The target was an HNH endonuclease from Bacteroidales, with the sequence: MAKFTGTKDEFIDLFGATLLTNAVKYYTRSIRKAGQCSHCGRQTELQAAHIKDTPGRIDIARDILERHYSTGGDTVEVDMQEFLERFYEAHLPLESHFIPLCDSCHKSYDIGAVRYRRPAGSNPFGRFGMPQKNRD

The starting binder was a nanobody, numbered sequentially along its chain: QVQLVESGGGLVQAGGSLRLSCAASGSGFVPLEVGWYRQAPGKQREVVATSILAISIYYADSVKGRFTISRDNDKNTVDLQMNNLKPEDTADYYCRAELLDLFDGVYDYWGQGTQVTVSS

Folding the sequences together gives this model.
């Protein structure tokens, strides 16, 4: 099992643009399948737009390292499987972190030209809280 | 190169039990999703049980209460305990893993399969 020993900054430098990015890409795969855009309703391939003003993947990773892997200094010792389990849980429910948008609505959202509105009565574990891996 | 190797298949009488095991060779990856699939002659491959990071576990309705998936992250193994086997469980059983390479991406691997035959 892969283990890491080093500082929190060293962890982020080594894995931030690689492991952590690829893990989030994996977690959001169900959002990125063809479906209805949450803003315009178009049936198309979707993107997982990160909700503004919520912690991103690097902030989440630093929080996990500090709370669960700090040895009383700047050094952490990380079981990578356990870390990724905590990292996955910290992104659930997916709809608290990502909005399924088509390409154009995602670009507009990022620049502030459109606002996402959450459906009334939505459950944090709604249709985006479970991966669709069990379909045949 | 990663390889998945299944073991534990065989012939068993209805009502019996078998334990399938899948071992992943190699290093430099973290298992994201692991699971068991099956394919009976003339039928499409179907999911039996999956585990995402030991957090989200799914069972097909036809096996709930009879089959249990378990994983050992230290040994890079995933097991399927099959109890109260029925003739309908006769199939080739395949291990599948989605593995996150520490520095590249997610890759999908399949084992070669192990045959389970349940006689009445």
């Amino acid at each position: 099992m892969a283990k890491f020993t080093g500082t929190k900054d060293e962890f982020i430098d080594l894995f931030g643009a690689t492991l952590l990015t690829n893990a989030v890409k994996y977690y959001t795969r169900s959002i990125r399948k063809a479906g209805q855009c949450s803003h315009c309703g178009r049936q198309t391939e979707l993107q997982a737009a990160h909700i503004k003003d919520t912690p991103g993947r690097i902030d989440i990773a630093r929080d996990i390292l500090e709370r669960h892997y700090s040895t009383g200094g700047d050094t952490v010792e990380v079981d990578m499987q356990e870390f990724l389990e905590r990292f996955y849980e910290a992104h659930l429910p997916l709809e608290s972190h990502f909005i399924p948008l088509c390409d154009s609505c995602h670009k507009s959202y990022d620049i502030g030209a459109v606002r996402y509105r959450r459906p009334a009565g939505s459950n944090p574990f709604g249709r985006f809280g479970m991966p669709q891996k069990n379909r045949d | 190169q990663v390889q998945l190797v299944e073991s534990g298949g065989g012939l068993v009488q209805a009502g019996g039990s078998l334990r399938l095991s899948c071992a992943a060779s190699g290093s430099g990856f973290v298992p994201l999703e692991v699971g068991w699939y099956r394919q009976a002659p003339g039928k499409q491959r179907e999911v039996v049980a999956t585990s995402i990071l030991a957090i989200s576990i799914y069972y097909a309705d036809s096996v709930k209460g009879r089959f249990t998936i378990s994983r050992d992250n230290d040994k890079n193994t995933v097991d399927l305990q099959m109890n109260n086997l029925k003739p309908e469980d006769t199939a080739d059983y395949y291990c599948r893993a989605e593995l996150l390479d520490l520095f590249d991406g997610v890759y999908d691997y399949w084992g070669q399969g192990t045959q389970v035959t349940v006689s009445s």

All structures and outcomes described here were computed predictions rather than measurements, and real binding may differ.

Predicted affinity after changing the binder's Ala54 to Ser in CDR2 and Leu100 to Ile in CDR3 turned out higher. Ala54 had only grazed target Glu85, whereas Ser54 formed hydrogen bonds with it, including through the backbone. Ile100 kept leucine's contacts with target Leu19, Asn22 and Ala23 but lost Leu84, and the binder shifted. Neither change could be credited alone, and both were carried forward as the running best.

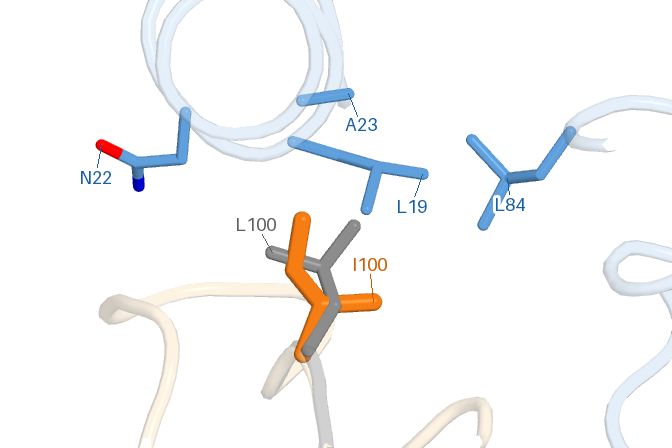
Binder Leu100 to Ile, with the old side chain gray, the new one orange, and target Leu19, Asn22, Ala23 and Leu84 blue. Here and below, any dashes link polar atoms that lie close in one sampled model; some don't hold up in repeat predictions, and the text doesn't count them.

Changing Phe103 to Ile and Asp104 to Ser in CDR3 rendered the binder less potent in the prediction. Ile103 still met target Leu14 and Phe15, perhaps covering them less well than phenylalanine. Ser104 lost the backbone hydrogen bond to target Asn22, and binder Ser54 lost its backbone bond to target Glu85.

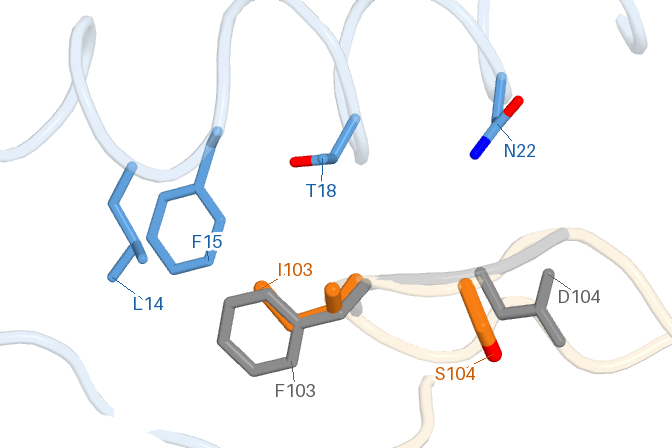
Binder Phe103 to Ile and Asp104 to Ser, with target Leu14, Phe15, Thr18 and Asn22.

For the variant with Tyr58 to Phe in CDR2 and Ile100 to Phe, the result was a large loss in predicted binding relative to the running best. The binder could no longer be placed reliably. Tyr58 had scarcely reached target Asn134, while Ile100 had nestled against target Leu19, Asn22 and Ala23, so crowding by a ring at position 100 seemed the likelier cause.

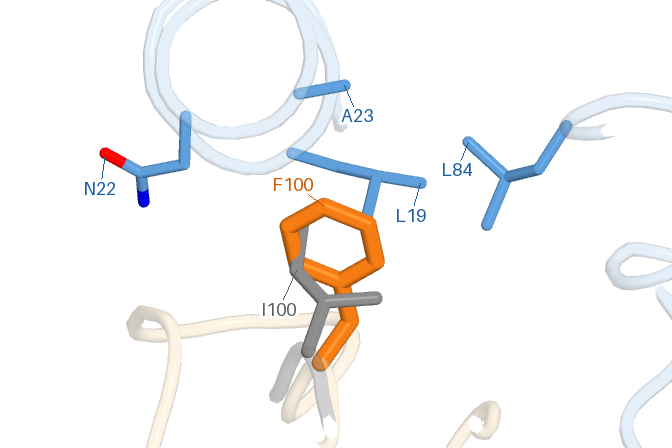
Binder Ile100 to Phe, with target Leu19, Asn22, Ala23 and Leu84.

Modelled affinity following Ile55 to Val in CDR2 and Phe103 to Gly was far lower. Val55 retained target Tyr88 and Glu89 but lost Glu85, and glycine left no side chain to cover target Leu14 and Phe15. The binder shifted, its Ser56 gaining a hydrogen bond to target Tyr88 and its Ser54 losing the backbone bond to Glu85. Both changes removed nonpolar surface, which plausibly explained the loss.

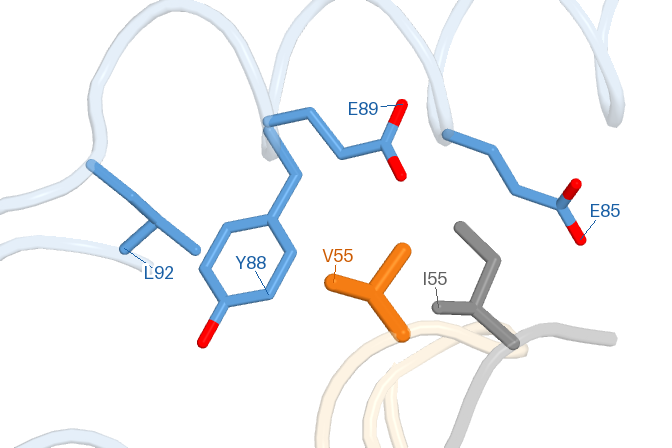
Binder Ile55 to Val, with target Glu85, Tyr88, Glu89 and Leu92.

Asp104 to Trp and Val106 to Ala, both in CDR3, left the binder with far lower expected potency. Asp104 had made a backbone hydrogen bond to target Asn22, and Val106 had rested on target Tyr26. No dependable complex emerged, and the effect of added bulk could not be separated from that of reduced packing.

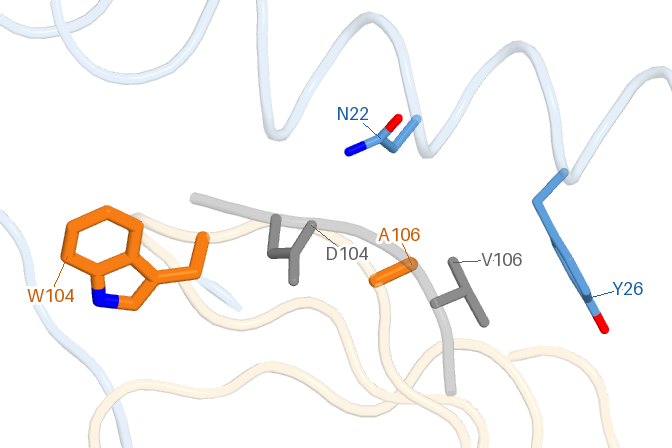
Binder Asp104 to Trp and Val106 to Ala, with target Asn22 and Tyr26.

The variant with Tyr59 to Trp in CDR2 and Asp104 to Leu roughly matched the running best in computed binding and was not kept. Unlike Tyr59, Trp59 engaged the target's C-terminus, making a backbone hydrogen bond to Asn134 and lying against Arg135 and Asp136. The binder moved, bringing its Tyr58 onto target Lys133 and its Phe103 onto target Thr18, while Leu104 lost the bond to target Asn22. The added contacts thus brought no net benefit.

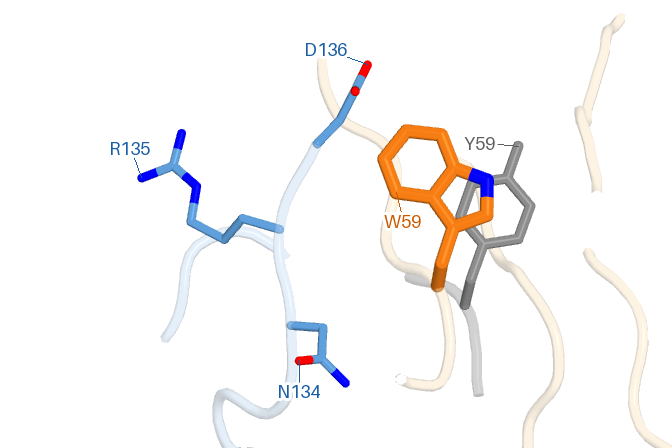
Binder Tyr59 to Trp, with target Asn134, Arg135 and Asp136.

After Leu32 to Gly in CDR1 and Ile55 to Asp, predicted affinity fell sharply, and the binder's placement became uncertain. Glycine removed the side chain that had leaned on target Tyr26. Aspartate put a negative charge where isoleucine had contacted target Glu85, Tyr88 and Glu89, so repulsion by the glutamates may have contributed.

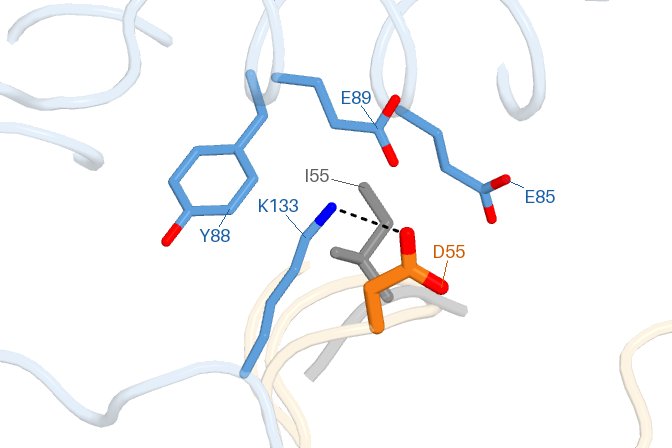
Binder Ile55 to Asp, with target Glu85, Tyr88, Glu89 and Lys133.

Ile52 to Leu in CDR2 and Gly105 to Ser in CDR3 made the binder far less potent in the model. The old residues had lightly touched target Arg29 and Asn22, respectively. The binder now docked differently, with Leu52 brushing target Asn22 and Lys25, and Ser105 hydrogen bonding to target His106 and the backbone of His50. Glycine may have allowed a loop shape needed for the earlier arrangement, although this was not isolated.

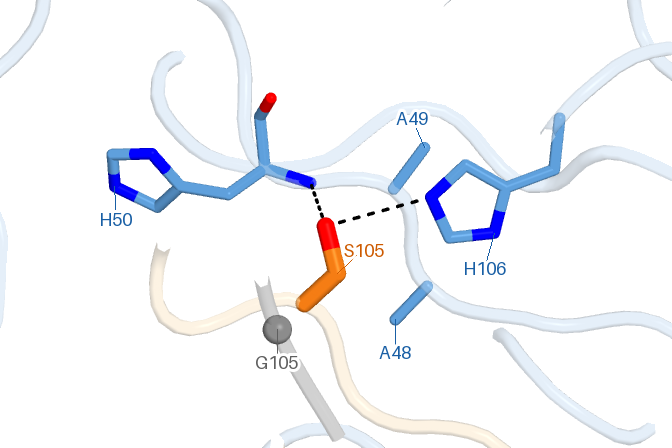
Binder Gly105 to Ser, with the old binder laid onto the new pose beside target Ala48, Ala49, His50 and His106.

For Asp104 to Ser alone, the result was near parity with the running best in predicted binding, and aspartate was retained. The backbone hydrogen bond to target Asn22 gave way to a marginal contact, suggesting that it mattered little. This also pointed to Phe103 to Ile as the cause of the earlier loss when the two were paired.

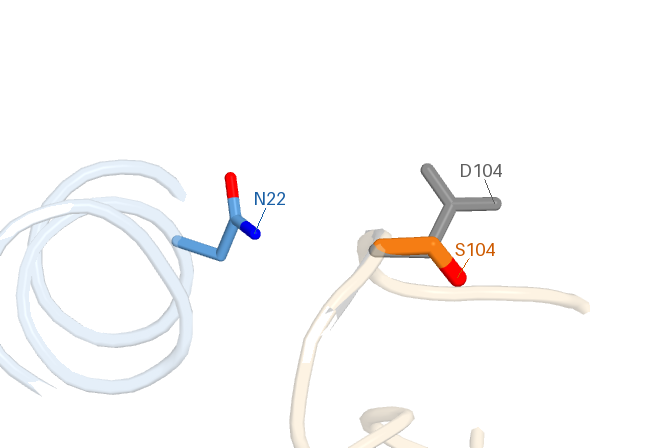
Binder Asp104 to Ser, with target Asn22.

Computed affinity following Ile55 to Val and Phe103 to Asp turned out far lower. Val55 this time kept target Glu85, Tyr88 and Glu89, but Asp103 disengaged from target Leu14 and Phe15, nonpolar partners ill suited to a charge. Binder Val106 also lost target Tyr26. New contacts between binder Ser56 and target Tyr88, and a salt bridge from binder Glu98 to target Arg29, did not compensate.

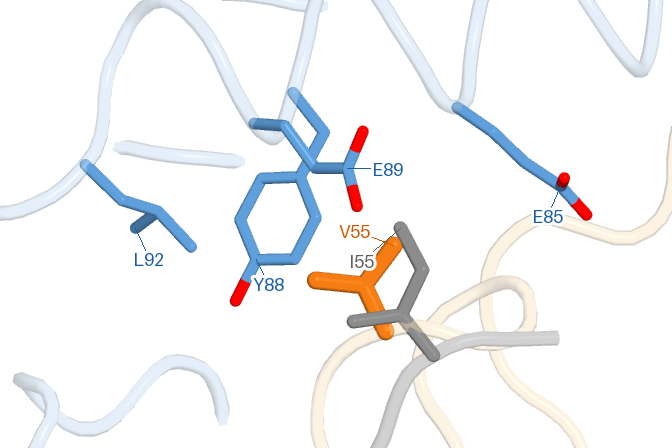
Binder Ile55 to Val, with target Glu85, Tyr88, Glu89 and Leu92.

Ile100 to Phe and Leu102 to Tyr in CDR3 were predicted to render the binder far less potent. Both aliphatic residues had contacted target Leu19, and with rings in their place no reliable binding mode was found. The earlier variant containing Phe100 had also behaved this way, consistent with limited room against that helix, though each carried another change.

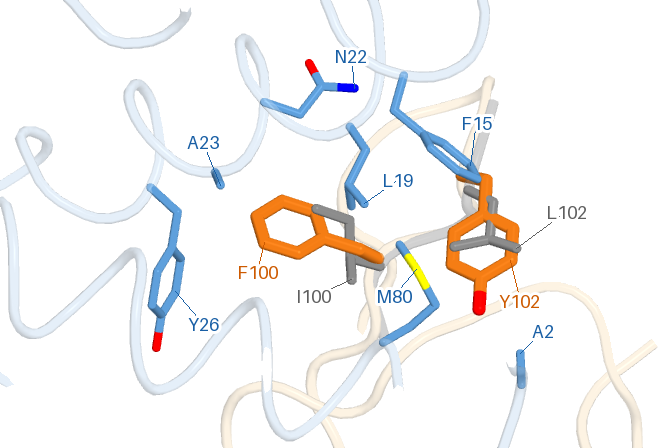
Binder Ile100 to Phe and Leu102 to Tyr, with target residues including Phe15, Leu19, Asn22 and Ala23.

The variant with Thr50 to Asn and Ser56 to His in CDR2 gave a gain in modelled binding over the running best. Neither old residue had contacted the target consistently. Asn50 just reached target Pro131, while His56 lay against target Tyr88 and hydrogen bonded to it, as a polar ring can. Binder Glu98 gained a salt bridge to target Arg29 and binder Leu102 a backbone bond to target Thr18, though Ser54 lost its backbone bond to target Glu85. Both changes were carried forward, their separate contributions unresolved.

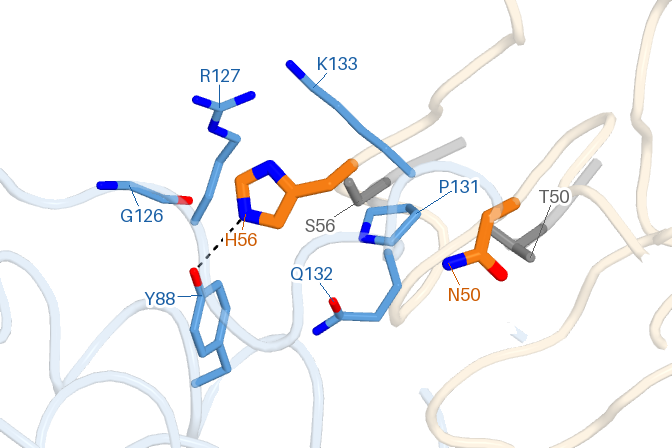
Binder Thr50 to Asn and Ser56 to His, with target residues including Tyr88 and Pro131.

Expected affinity following His56 to Thr and Ile100 to Leu proved far lower. Thr56 kept the hydrogen bond to target Tyr88 without the ring's packing. Leu100 and binder Leu53 both reached target Leu84, but binder Leu102 lost its bond to target Thr18. Either lost interaction could have contributed.

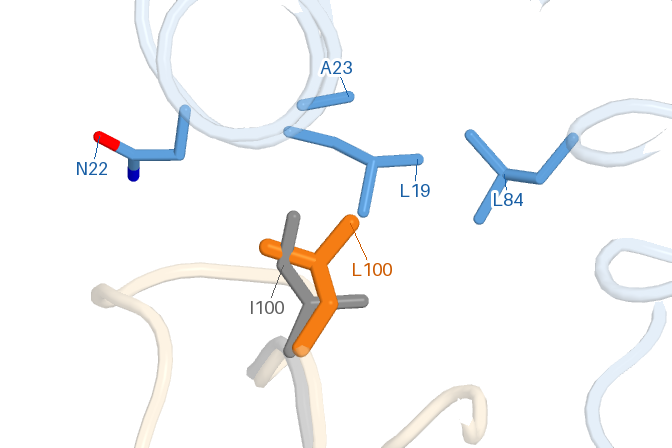
Binder Ile100 to Leu, with target Leu19, Asn22, Ala23 and Leu84.

Leu32 to Ile alone rendered the binder far less potent in the prediction. Ile32 still rested on target Tyr26, and binder Leu53 gained contact with target Leu84, so the contacts did not explain the result. Branching closer to the backbone may have fitted CDR1 poorly.

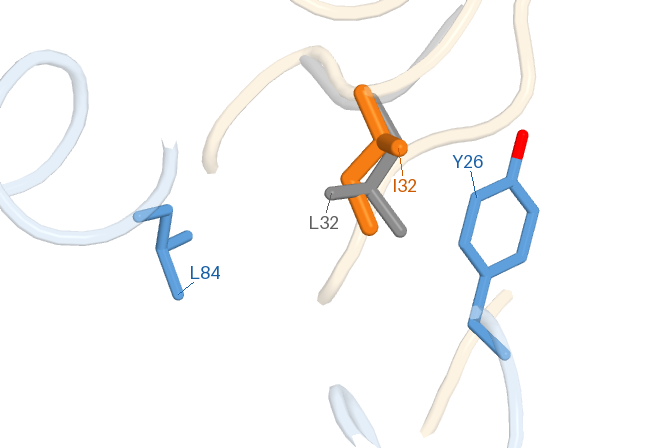
Binder Leu32 to Ile, with target Tyr26 and Leu84.

For Phe103 to Trp with Asp104 to Leu, the result was a large loss in computed binding relative to the running best. Trp103 still covered target Leu14 and Phe15, and Leu104 kept the backbone bond to target Asn22, but binder Leu102 lost its bond to target Thr18. Since Leu104 had been tolerated in an earlier pairing, the larger ring may have unsettled the loop.

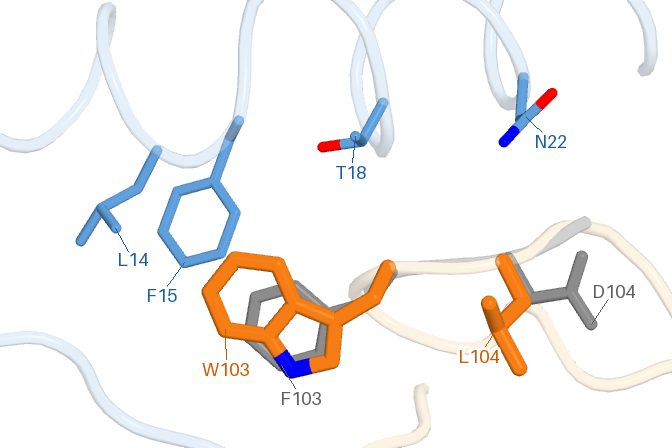
Binder Phe103 to Trp and Asp104 to Leu, with target Leu14, Phe15, Thr18 and Asn22.

Predicted affinity following Ile100 to Leu and Asp104 to Ser turned out lower. Leu100 added target Leu84 to its contacts, and Ser104 gave up the bond to target Asn22. Because the serine had been neutral in an earlier background, leucine was the likelier cause, despite its extra contact.

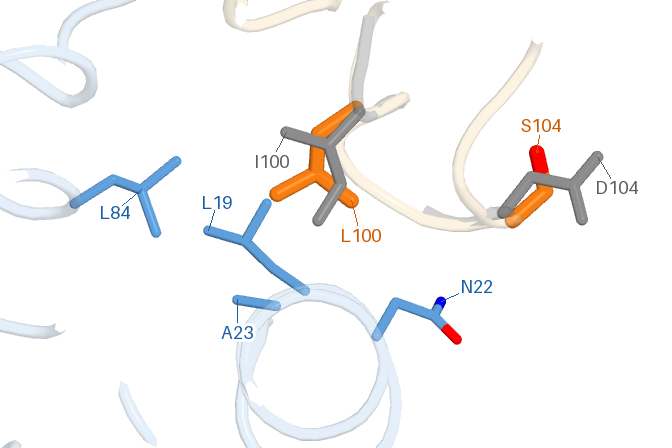
Binder Ile100 to Leu and Asp104 to Ser, with target Leu19, Asn22, Ala23 and Leu84.

Ile52 to Phe rendered the binder more potent in the model and was carried forward. In the preceding running best, Ile52 had lain against target Phe128. Phe52 instead settled among target Tyr26, Tyr27 and Tyr88, an aromatic cluster that probably suited its ring. Binder Ser54 regained its backbone bond to target Glu85, and binder Glu98 drew against target Tyr26, although binder Leu53 lost its contact with target Tyr88 and binder His56 its hydrogen bond there.

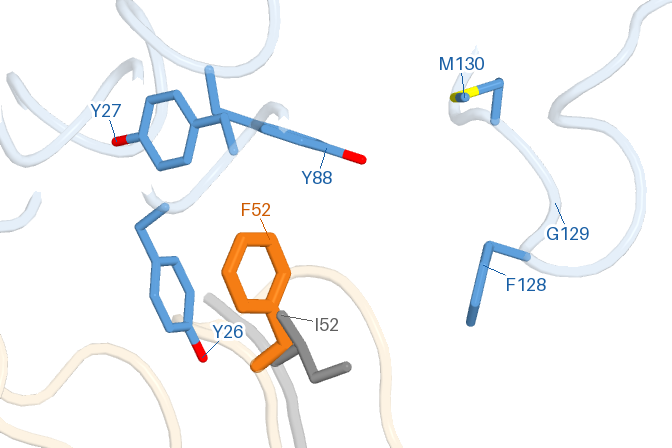
Binder Ile52 to Phe, with target residues including Tyr26, Tyr27, Tyr88 and Phe128.

The variant with Leu53 to Gly in CDR2 showed a large loss in expected binding relative to the running best. Leucine had rested on target Glu85, which glycine hardly reached. Binder Ile55 also came away from target Glu85 and Tyr88, suggesting that leucine had helped to hold the loop in place. Binder His56 gained contact with target Tyr88 and a hydrogen bond to target Glu89 without making up the difference.

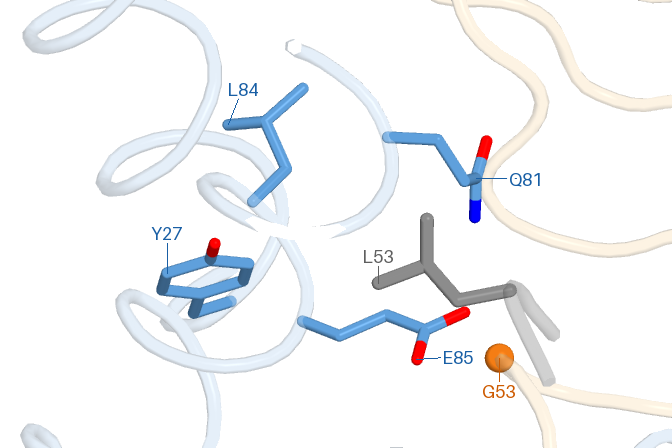
Binder Leu53 to Gly, with target Tyr27, Gln81, Leu84 and Glu85.

The overall best design combined Thr50 to Asn, Ile52 to Phe, Ala54 to Ser, Ser56 to His and Leu100 to Ile. It was predicted to bind far better than the starting nanobody, with a confidently modelled interface, and its sequence was: QVQLVESGGGLVQAGGSLRLSCAASGSGFVPLEVGWYRQAPGKQREVVANSFLSIHIYYADSVKGRFTISRDNDKNTVDLQMNNLKPEDTADYYCRAELIDLFDGVYDYWGQGTQVTVSS

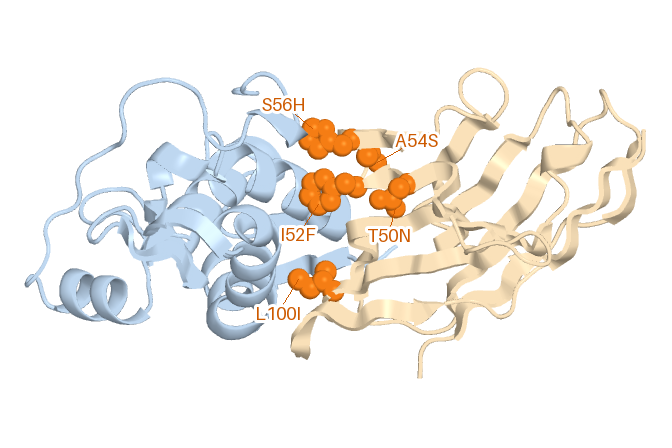
The whole final complex, with the target pale blue, the binder pale orange and the side chains that differ from the start as orange spheres.

The predictions favored a binder that covered the target's helical face with closely fitting nonpolar side chains. In CDR3, this meant isoleucine at binder position 100 against target Leu19, Asn22 and Ala23, leucine at 102 against Leu19, and phenylalanine at 103 over Leu14 and Phe15. Binder Leu32 and Val106 rested on target Tyr26, and an aromatic ring at position 52 linked that tyrosine to target Tyr27 and Tyr88. Binder Leu53, Ser54 and Ile55 supplied aliphatic packing and hydrogen bonds around target Glu85. The unvaried binder residues Glu33 and Glu98 hydrogen bonded to target Tyr26, with Glu33 also pairing with target Arg29, while binder Val30 and Asn73 met target Gln81.

The predictions clearly disfavored isoleucine at binder position 32 and glycine at 53. Paired changes also argued, less directly, against phenylalanine or leucine at 100, a negative charge at 55, and replacing Phe103, Gly105 or His56. Position 104 was more forgiving, and extra contacts with the target's C-terminus offered no evident gain.